The target is the BTB domain of Kelch-like protein 38 from Danio rerio.

Target sequence: TDVILCTEDKEIPCHRNVLVSSSPYFRAMFCSNFRESSQARVDLKGIASEVIECVVDYIYTGSITITM

Starting minibinder: GKKILSIKRKKNGLPIDLSDVKILKKIAKKLPQSLILIFGLDKENLPLEEIPEKIISMSDKEFIKYVKESFEEAKKLQ

Structure prediction before any mutation:
Amino acid sequence: TDVILCTEDKEIPCHRNVLVSSSPYFRAMFCSNFRESSQARVDLKGIASEVIECVVDYIYTGSITITM
Amino acid sequence: GKKILSIKRKKNGLPIDLSDVKILKKIAKKLPQSLILIFGLDKENLPLEEIPEKIISMSDKEFIKYVKESFEEAKKLQ
């Protein structure tokens, strides 16, 4: 992994190239920082961990999954 | 009693077909930020609370067009 997505109560290690390939939001976010080789933390202020887990699951598996 | 709502990416890179709209509208009601992060659906800077109503009020064809336009616009930003 080369980036950590941070919410108030969770840290989710991810791969920049995977996030960028599947999400216009992350593509816009990482465009200027694509060449960084060091681990980077990204604060997702105001976004609940349930939302980020759903988004990351979709990006990695191709499926949006919600548990009730 | 775990309920799972699931939608899959299409193989041509398009995120949506008509079968997916009903599920996406349910997701918009429950987790509207997830759709914004995945598809960039807040081009009008609407308050987060208004996005589910906007999505639910659209016909299925309008929603598909809205998602396609949002996705194409996001591709231009790279």

All structures here are computed rather than measured, so read every effect on binding as a prediction.

Would ordering F39M give me a better binder than the starting design? No, it is predicted to be a worse one. Position 39 lies in the binder's second helix, where the substitution trades an aromatic ring for a flexible chain. Neither version can be placed reliably on the target, so contacts offer no explanation. The starting design remains the template, the best design so far and the basis of the next round.

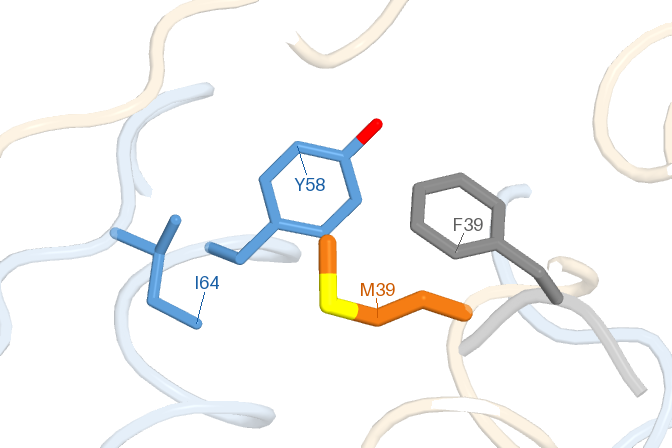
F39M is shown near target Y58 and I64, with the old side chain gray, the new one orange and the target's residues blue. Only one of the repeated predictions is pictured each time, with dashes for its possible hydrogen bonds; only those that persist from model to model count as bonds in the text.

Is the R9L+L31V variant a poorer binder than the template? Yes, it is modeled as poorer. It removes a positive charge from the binder's first strand and shortens a loop side chain. The docking stays uncertain, and the two effects cannot be separated.

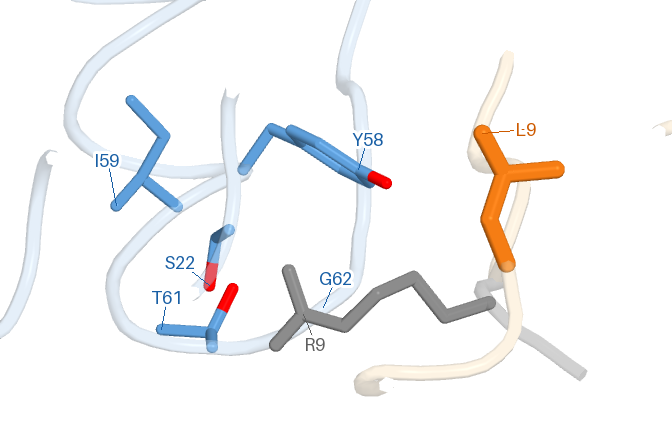
R9L is shown with target S22, Y58, I59, T61 and G62.

Can K3F+P15W be regarded as beneficial for engaging the target? No, the pair is predicted to be detrimental. Both substitutions put large aromatic groups into binder loops, and there is still no dependable binding arrangement from which to read a cause.

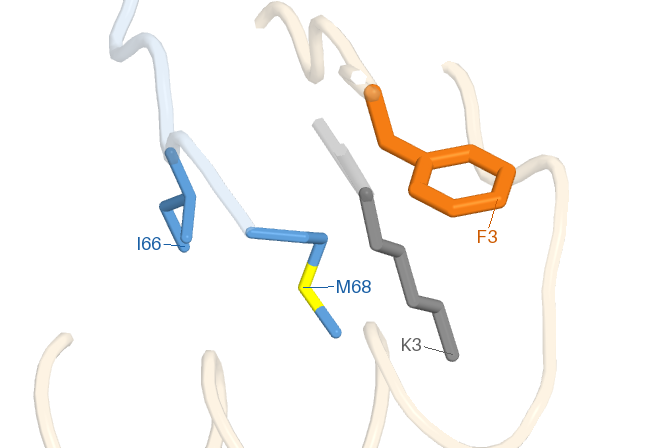
K3F is shown beside target I66 and M68.

Would ordering K3E give me a better binder than I have now? Yes, a far better one by prediction, and it becomes the template. The binder now takes up a defined position, with its loop residue E3 lying against target M68 and sharing a backbone hydrogen bond with it. Lysine has the same backbone atoms, so the bond alone does not explain the gain. Reversing the charge may help this end of the binder settle on the target.

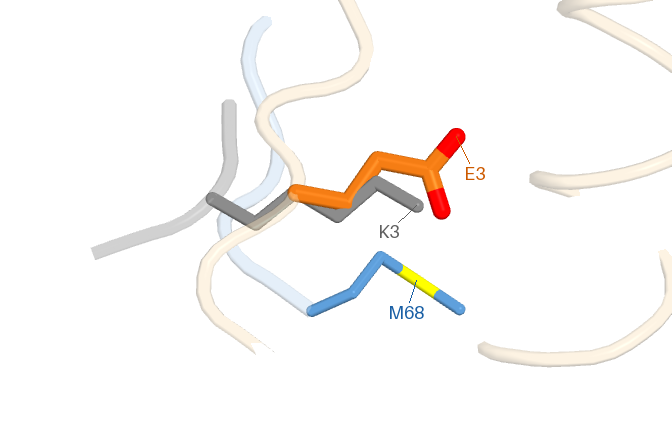
K3E is shown beside target M68, with the old binder laid onto the new pose.

Is the L5Y+S6K variant a poorer binder than this new template? Yes, it is expected to be far poorer. In the binder's first strand, Y5 keeps the leucine's backbone bond to target I66 and its contact with M68. K6 rests against target S63 but lacks the serine's hydrogen bonds to T65 and the I64 backbone. Binder E3, I36 and I38 also lose interactions. The missing serine bonds are a plausible cause, though this round does not isolate them.

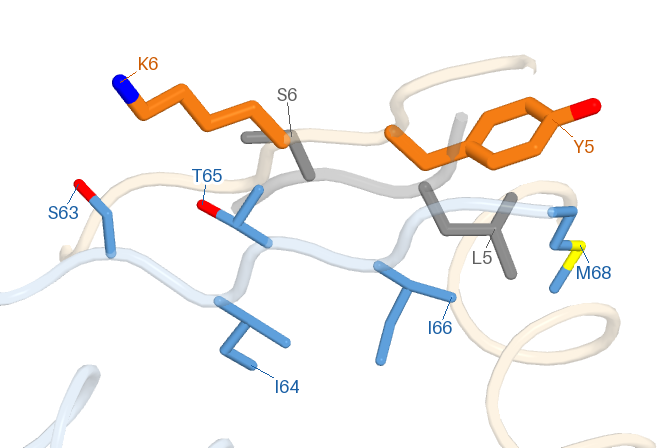
L5Y+S6K is shown with target S63, I64, T65, I66 and M68.

Can I4T+Q78K be considered helpful for binding? No, the computed effect is detrimental. Before and after, binder strand position 4 only grazes target T65, I66 and T67, and terminal position 78 only grazes target C31. Binder E3 loses its packing against target M68, perhaps because the more polar threonine next door unsettles it, but either substitution could be responsible.

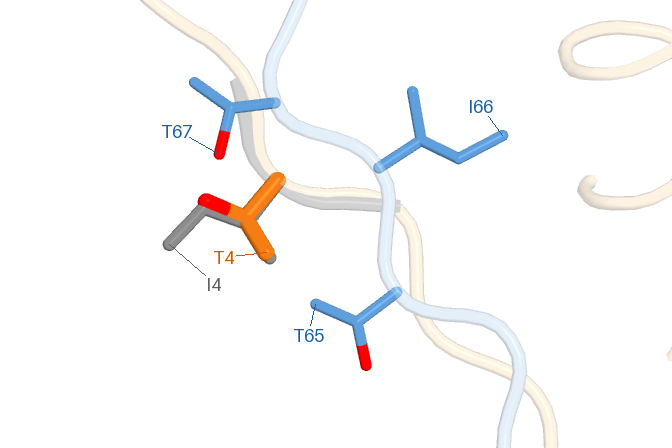
I4T is shown with target T65, I66 and T67.

Would L37V give me a better binder? No, the prediction is a far worse one. From the binder's second helix, L37 nestles against target Y25, I47 and V55 while its backbone bonds to S23. With valine, the binder no longer docks reliably. A shorter side chain probably cannot fill this hydrophobic patch, and valine is also less suited to a helix.

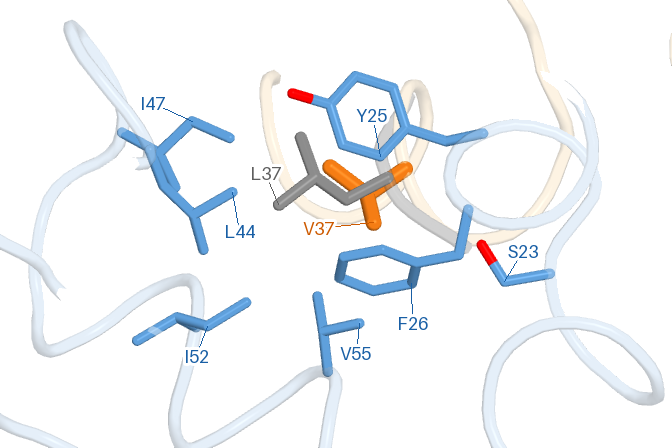
L37V is shown among target S23, Y25, F26, L44, I47, I52 and V55.

Is the R9N variant a poorer binder than the template? Yes, it is modeled as far poorer. N9 keeps the binder strand's backbone bond to target G62 and still touches Y58 and G62, but the arginine's hydrogen bonds to the Y58 and I59 backbone disappear. Asparagine is presumably too short to reach them. New contacts from binder L5, K30 and Q78 come alongside losses at I36, I38 and A74.

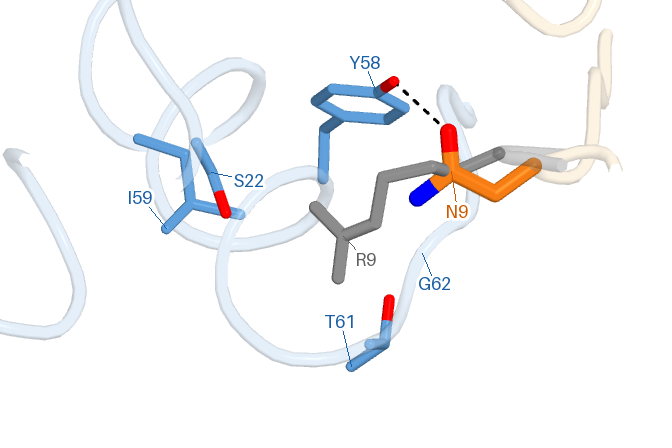
R9N is shown with target S22, Y58, I59, T61 and G62.

Can L31V on its own be regarded as beneficial? No, it is predicted to be strongly detrimental. Binder loop residue L31 leans on target E50 and I66, and with valine the placement of the whole binder becomes uncertain. Valine branches right next to the backbone, which may be an awkward shape for this loop.

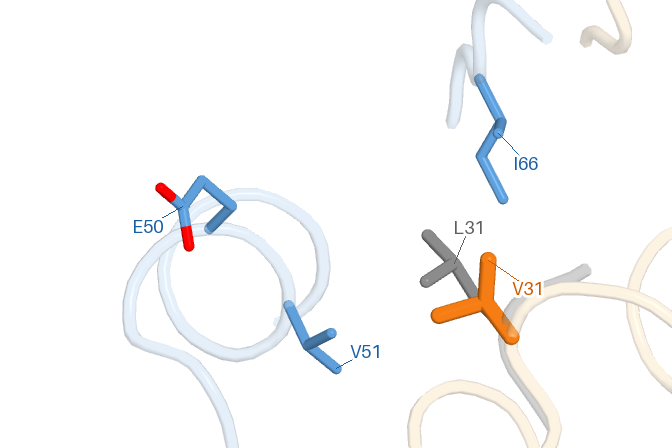
L31V is shown near target E50, V51 and I66.

Would ordering R9Q+I38F give me a better binder than the template? No, it is expected to be far worse. In the template, R9 hydrogen-bonds to the target backbone, while I38 in the second helix fits against target V55, Y58 and I64 and bonds through its backbone to S23. The variant has no trustworthy docking. Glutamine may lack the reach and phenylalanine may crowd the site, but their shares of the loss are unknown.

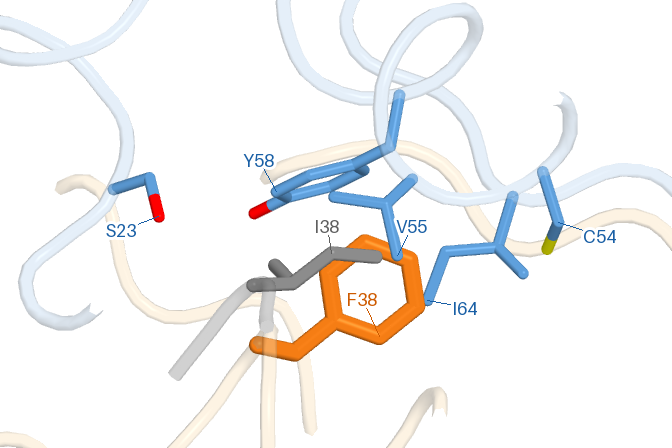
I38F is shown with target S23, C54, V55, Y58 and I64.

Does the L31K variant bind more poorly than the template? Yes, according to the prediction. K31 retains the contact with target I66 but loses the one with E50, despite their opposite charges. Binder S34 gains a contact with target C54, while binder I36 loses its packing against target Y25. Placing a lysine near a glutamate does not guarantee a salt bridge.

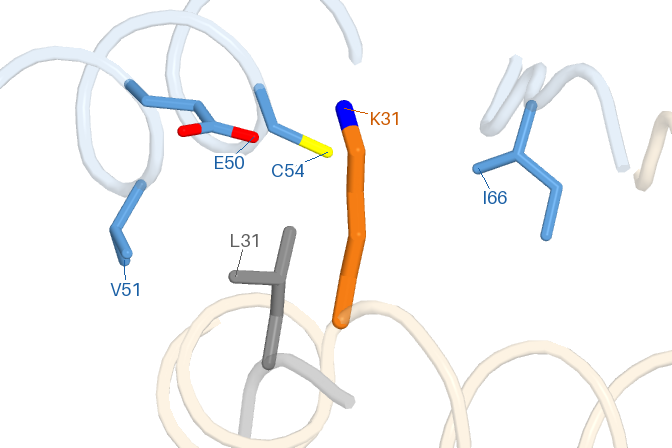
L31K is shown near target E50, V51, C54 and I66.

Can F39W be regarded as beneficial for engaging the target? No, it is modeled as strongly detrimental. Binder F39 only brushes target P24, Y58 and I64, yet tryptophan leaves the complex without a reliable arrangement. Such light contacts do not explain the result. Since methionine also fares worse, in the starting design, phenylalanine may have the shape that best supports this helix.

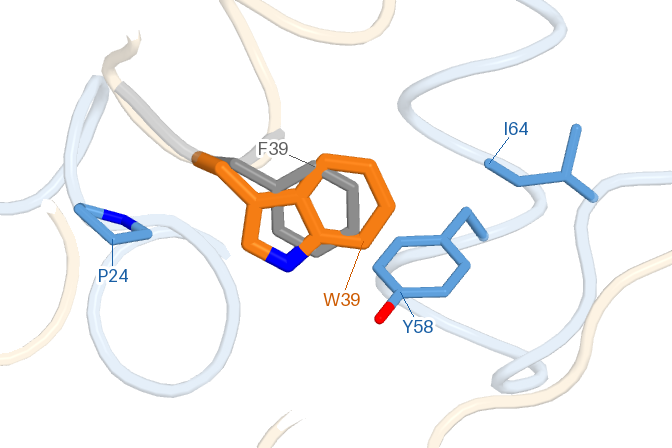
F39W is shown with target P24, Y58 and I64.

Would S6K alone give me a better binder? No, a far worse one is predicted. The serine's hydrogen bonds to target T65 and the I64 backbone give way to glancing contacts, and binder I36, I38 and A74 lose interactions too. S6K thus causes a large predicted loss even without L5Y. A small hydroxyl group seems to suit the closely paired strands better than a long, charged chain.

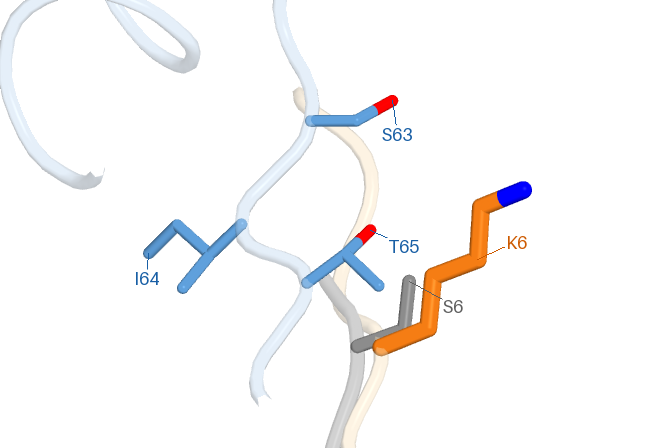
S6K is shown beside target S63, I64 and T65.

Is the I38M variant a poorer binder than the template? Yes, its computed binding is poorer. M38 still meets target V55, Y58 and I64, but its backbone hydrogen bond to S23 is gone. Compact isoleucine may hold the binder's helix in position for that bond more firmly than flexible methionine does.

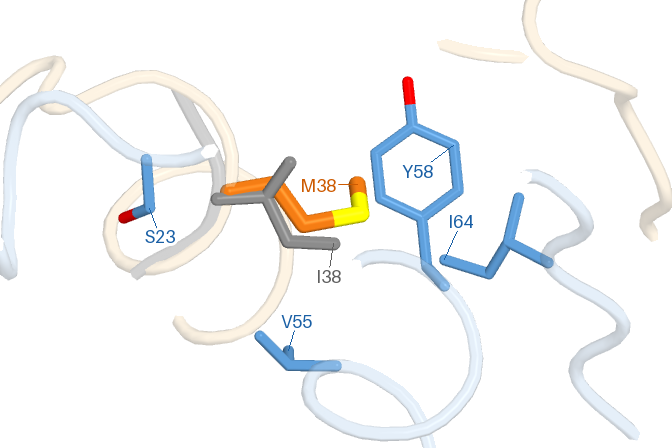
I38M is shown with target S23, V55, Y58 and I64.

Can K8R+L31D be considered beneficial for binding? Yes, the pair is predicted to be beneficial, and both join K3E in the template. On the binder's strand, R8 forms a hydrogen bond with target S63, which K8 only skims. In the loop, D31 keeps the contact with target I66 and gives up E50, while binder I27 loses its packing against target I64. The new bond from arginine's guanidinium group is a possible explanation, but neither substitution is tested alone, so the credit belongs to the pair.

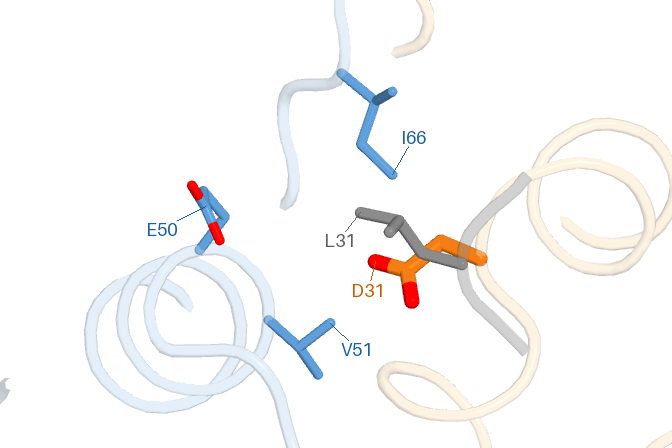
L31D is shown near target E50, V51 and I66.

Would ordering S34I give me a better binder than I have now? Yes, it is modeled as better and is carried into the template. In the binder's second helix, S34 lightly touches target V51, C54 and V55, and I34 touches V51, V55 and I66 just as lightly. The contacts do not account for the gain, although a nonpolar side chain plausibly suits these hydrophobic neighbors better than a hydroxyl.

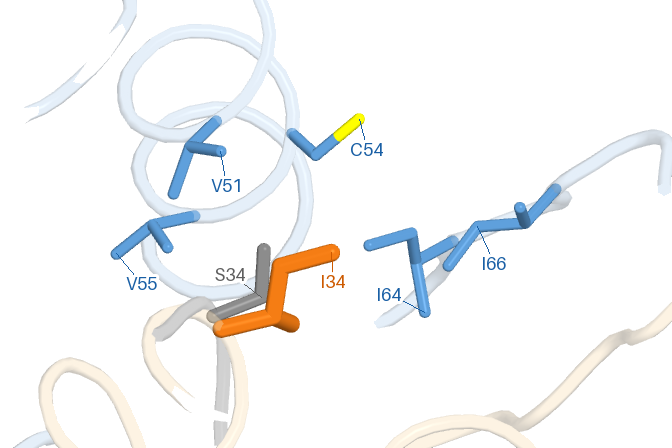
S34I is shown among target V51, C54, V55, I64 and I66.

Is the R9I+L77Q variant a poorer binder than the updated template? Yes, far poorer by prediction. I9 keeps the backbone bond to target G62 and the contact with Y58, but its side chain cannot hydrogen-bond to the Y58 and I59 backbone. Near the binder's C-terminus, Q77 loses the leucine's packing against target R27 and A28 and its backbone bond to R27. Smaller shifts elsewhere add some contacts and remove others. Both substitutions give up interactions, so both may contribute.

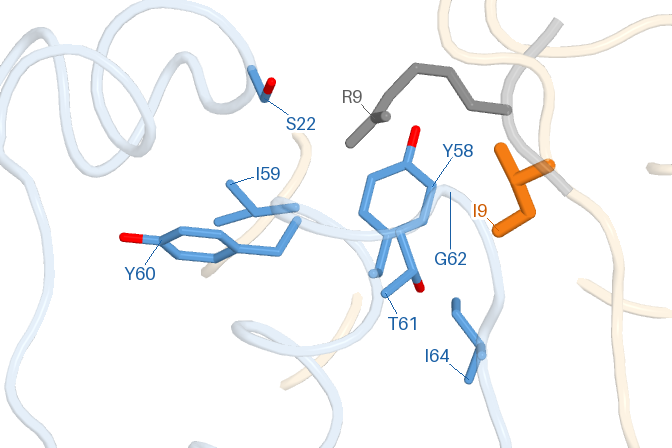
R9I is shown with target S22, Y58, I59, Y60, T61, G62 and I64.

Which design ranks best overall? It is K3E+K8R+L31D+S34I, which has a confidently modeled interface and is predicted to bind far better than the starting design.

Its sequence is: GKEILSIRRKKNGLPIDLSDVKILKKIAKKDPQILILIFGLDKENLPLEEIPEKIISMSDKEFIKYVKESFEEAKKLQ

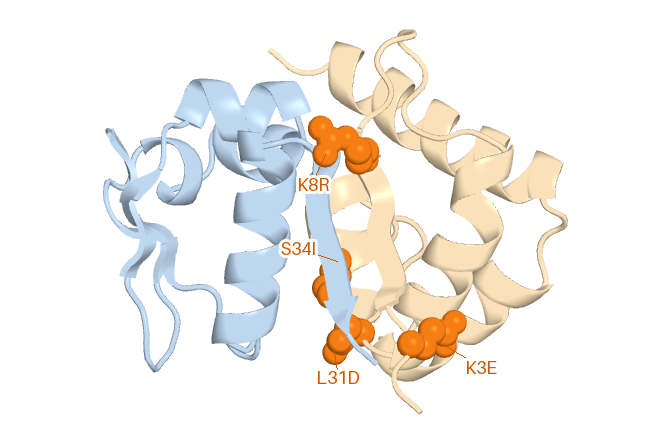
The final complex is shown with the target pale blue, the binder pale orange and the side chains that differ from the start as orange spheres.

What does this target want from a binder? The predictions favor an extended segment that pairs with the target's strand, with binder E3, L5, I7 and R9 making backbone bonds to target M68, I66, I64 and G62, respectively. Along it they prefer glutamate at 3, a small hydrogen-bonding serine at 6, and arginine at 9, long enough to reach the backbone of target Y58 and I59. Binder R8 and D31 are favored as a pair.

In the binder's second helix, the predictions favor closely fitted hydrophobic side chains: leucine at 37 against target Y25, I47 and V55, isoleucine at 38 against target V55 and Y58, and isoleucine at 34 and phenylalanine at 39 alongside. Binder F71, A74 and L77 extend the modeled interface over target P24, R27 and A28. The predictions argue against lysine at binder position 6, shorter side chains at 9, valine or lysine at 31, valine at 37, methionine at 38, and methionine or tryptophan at 39.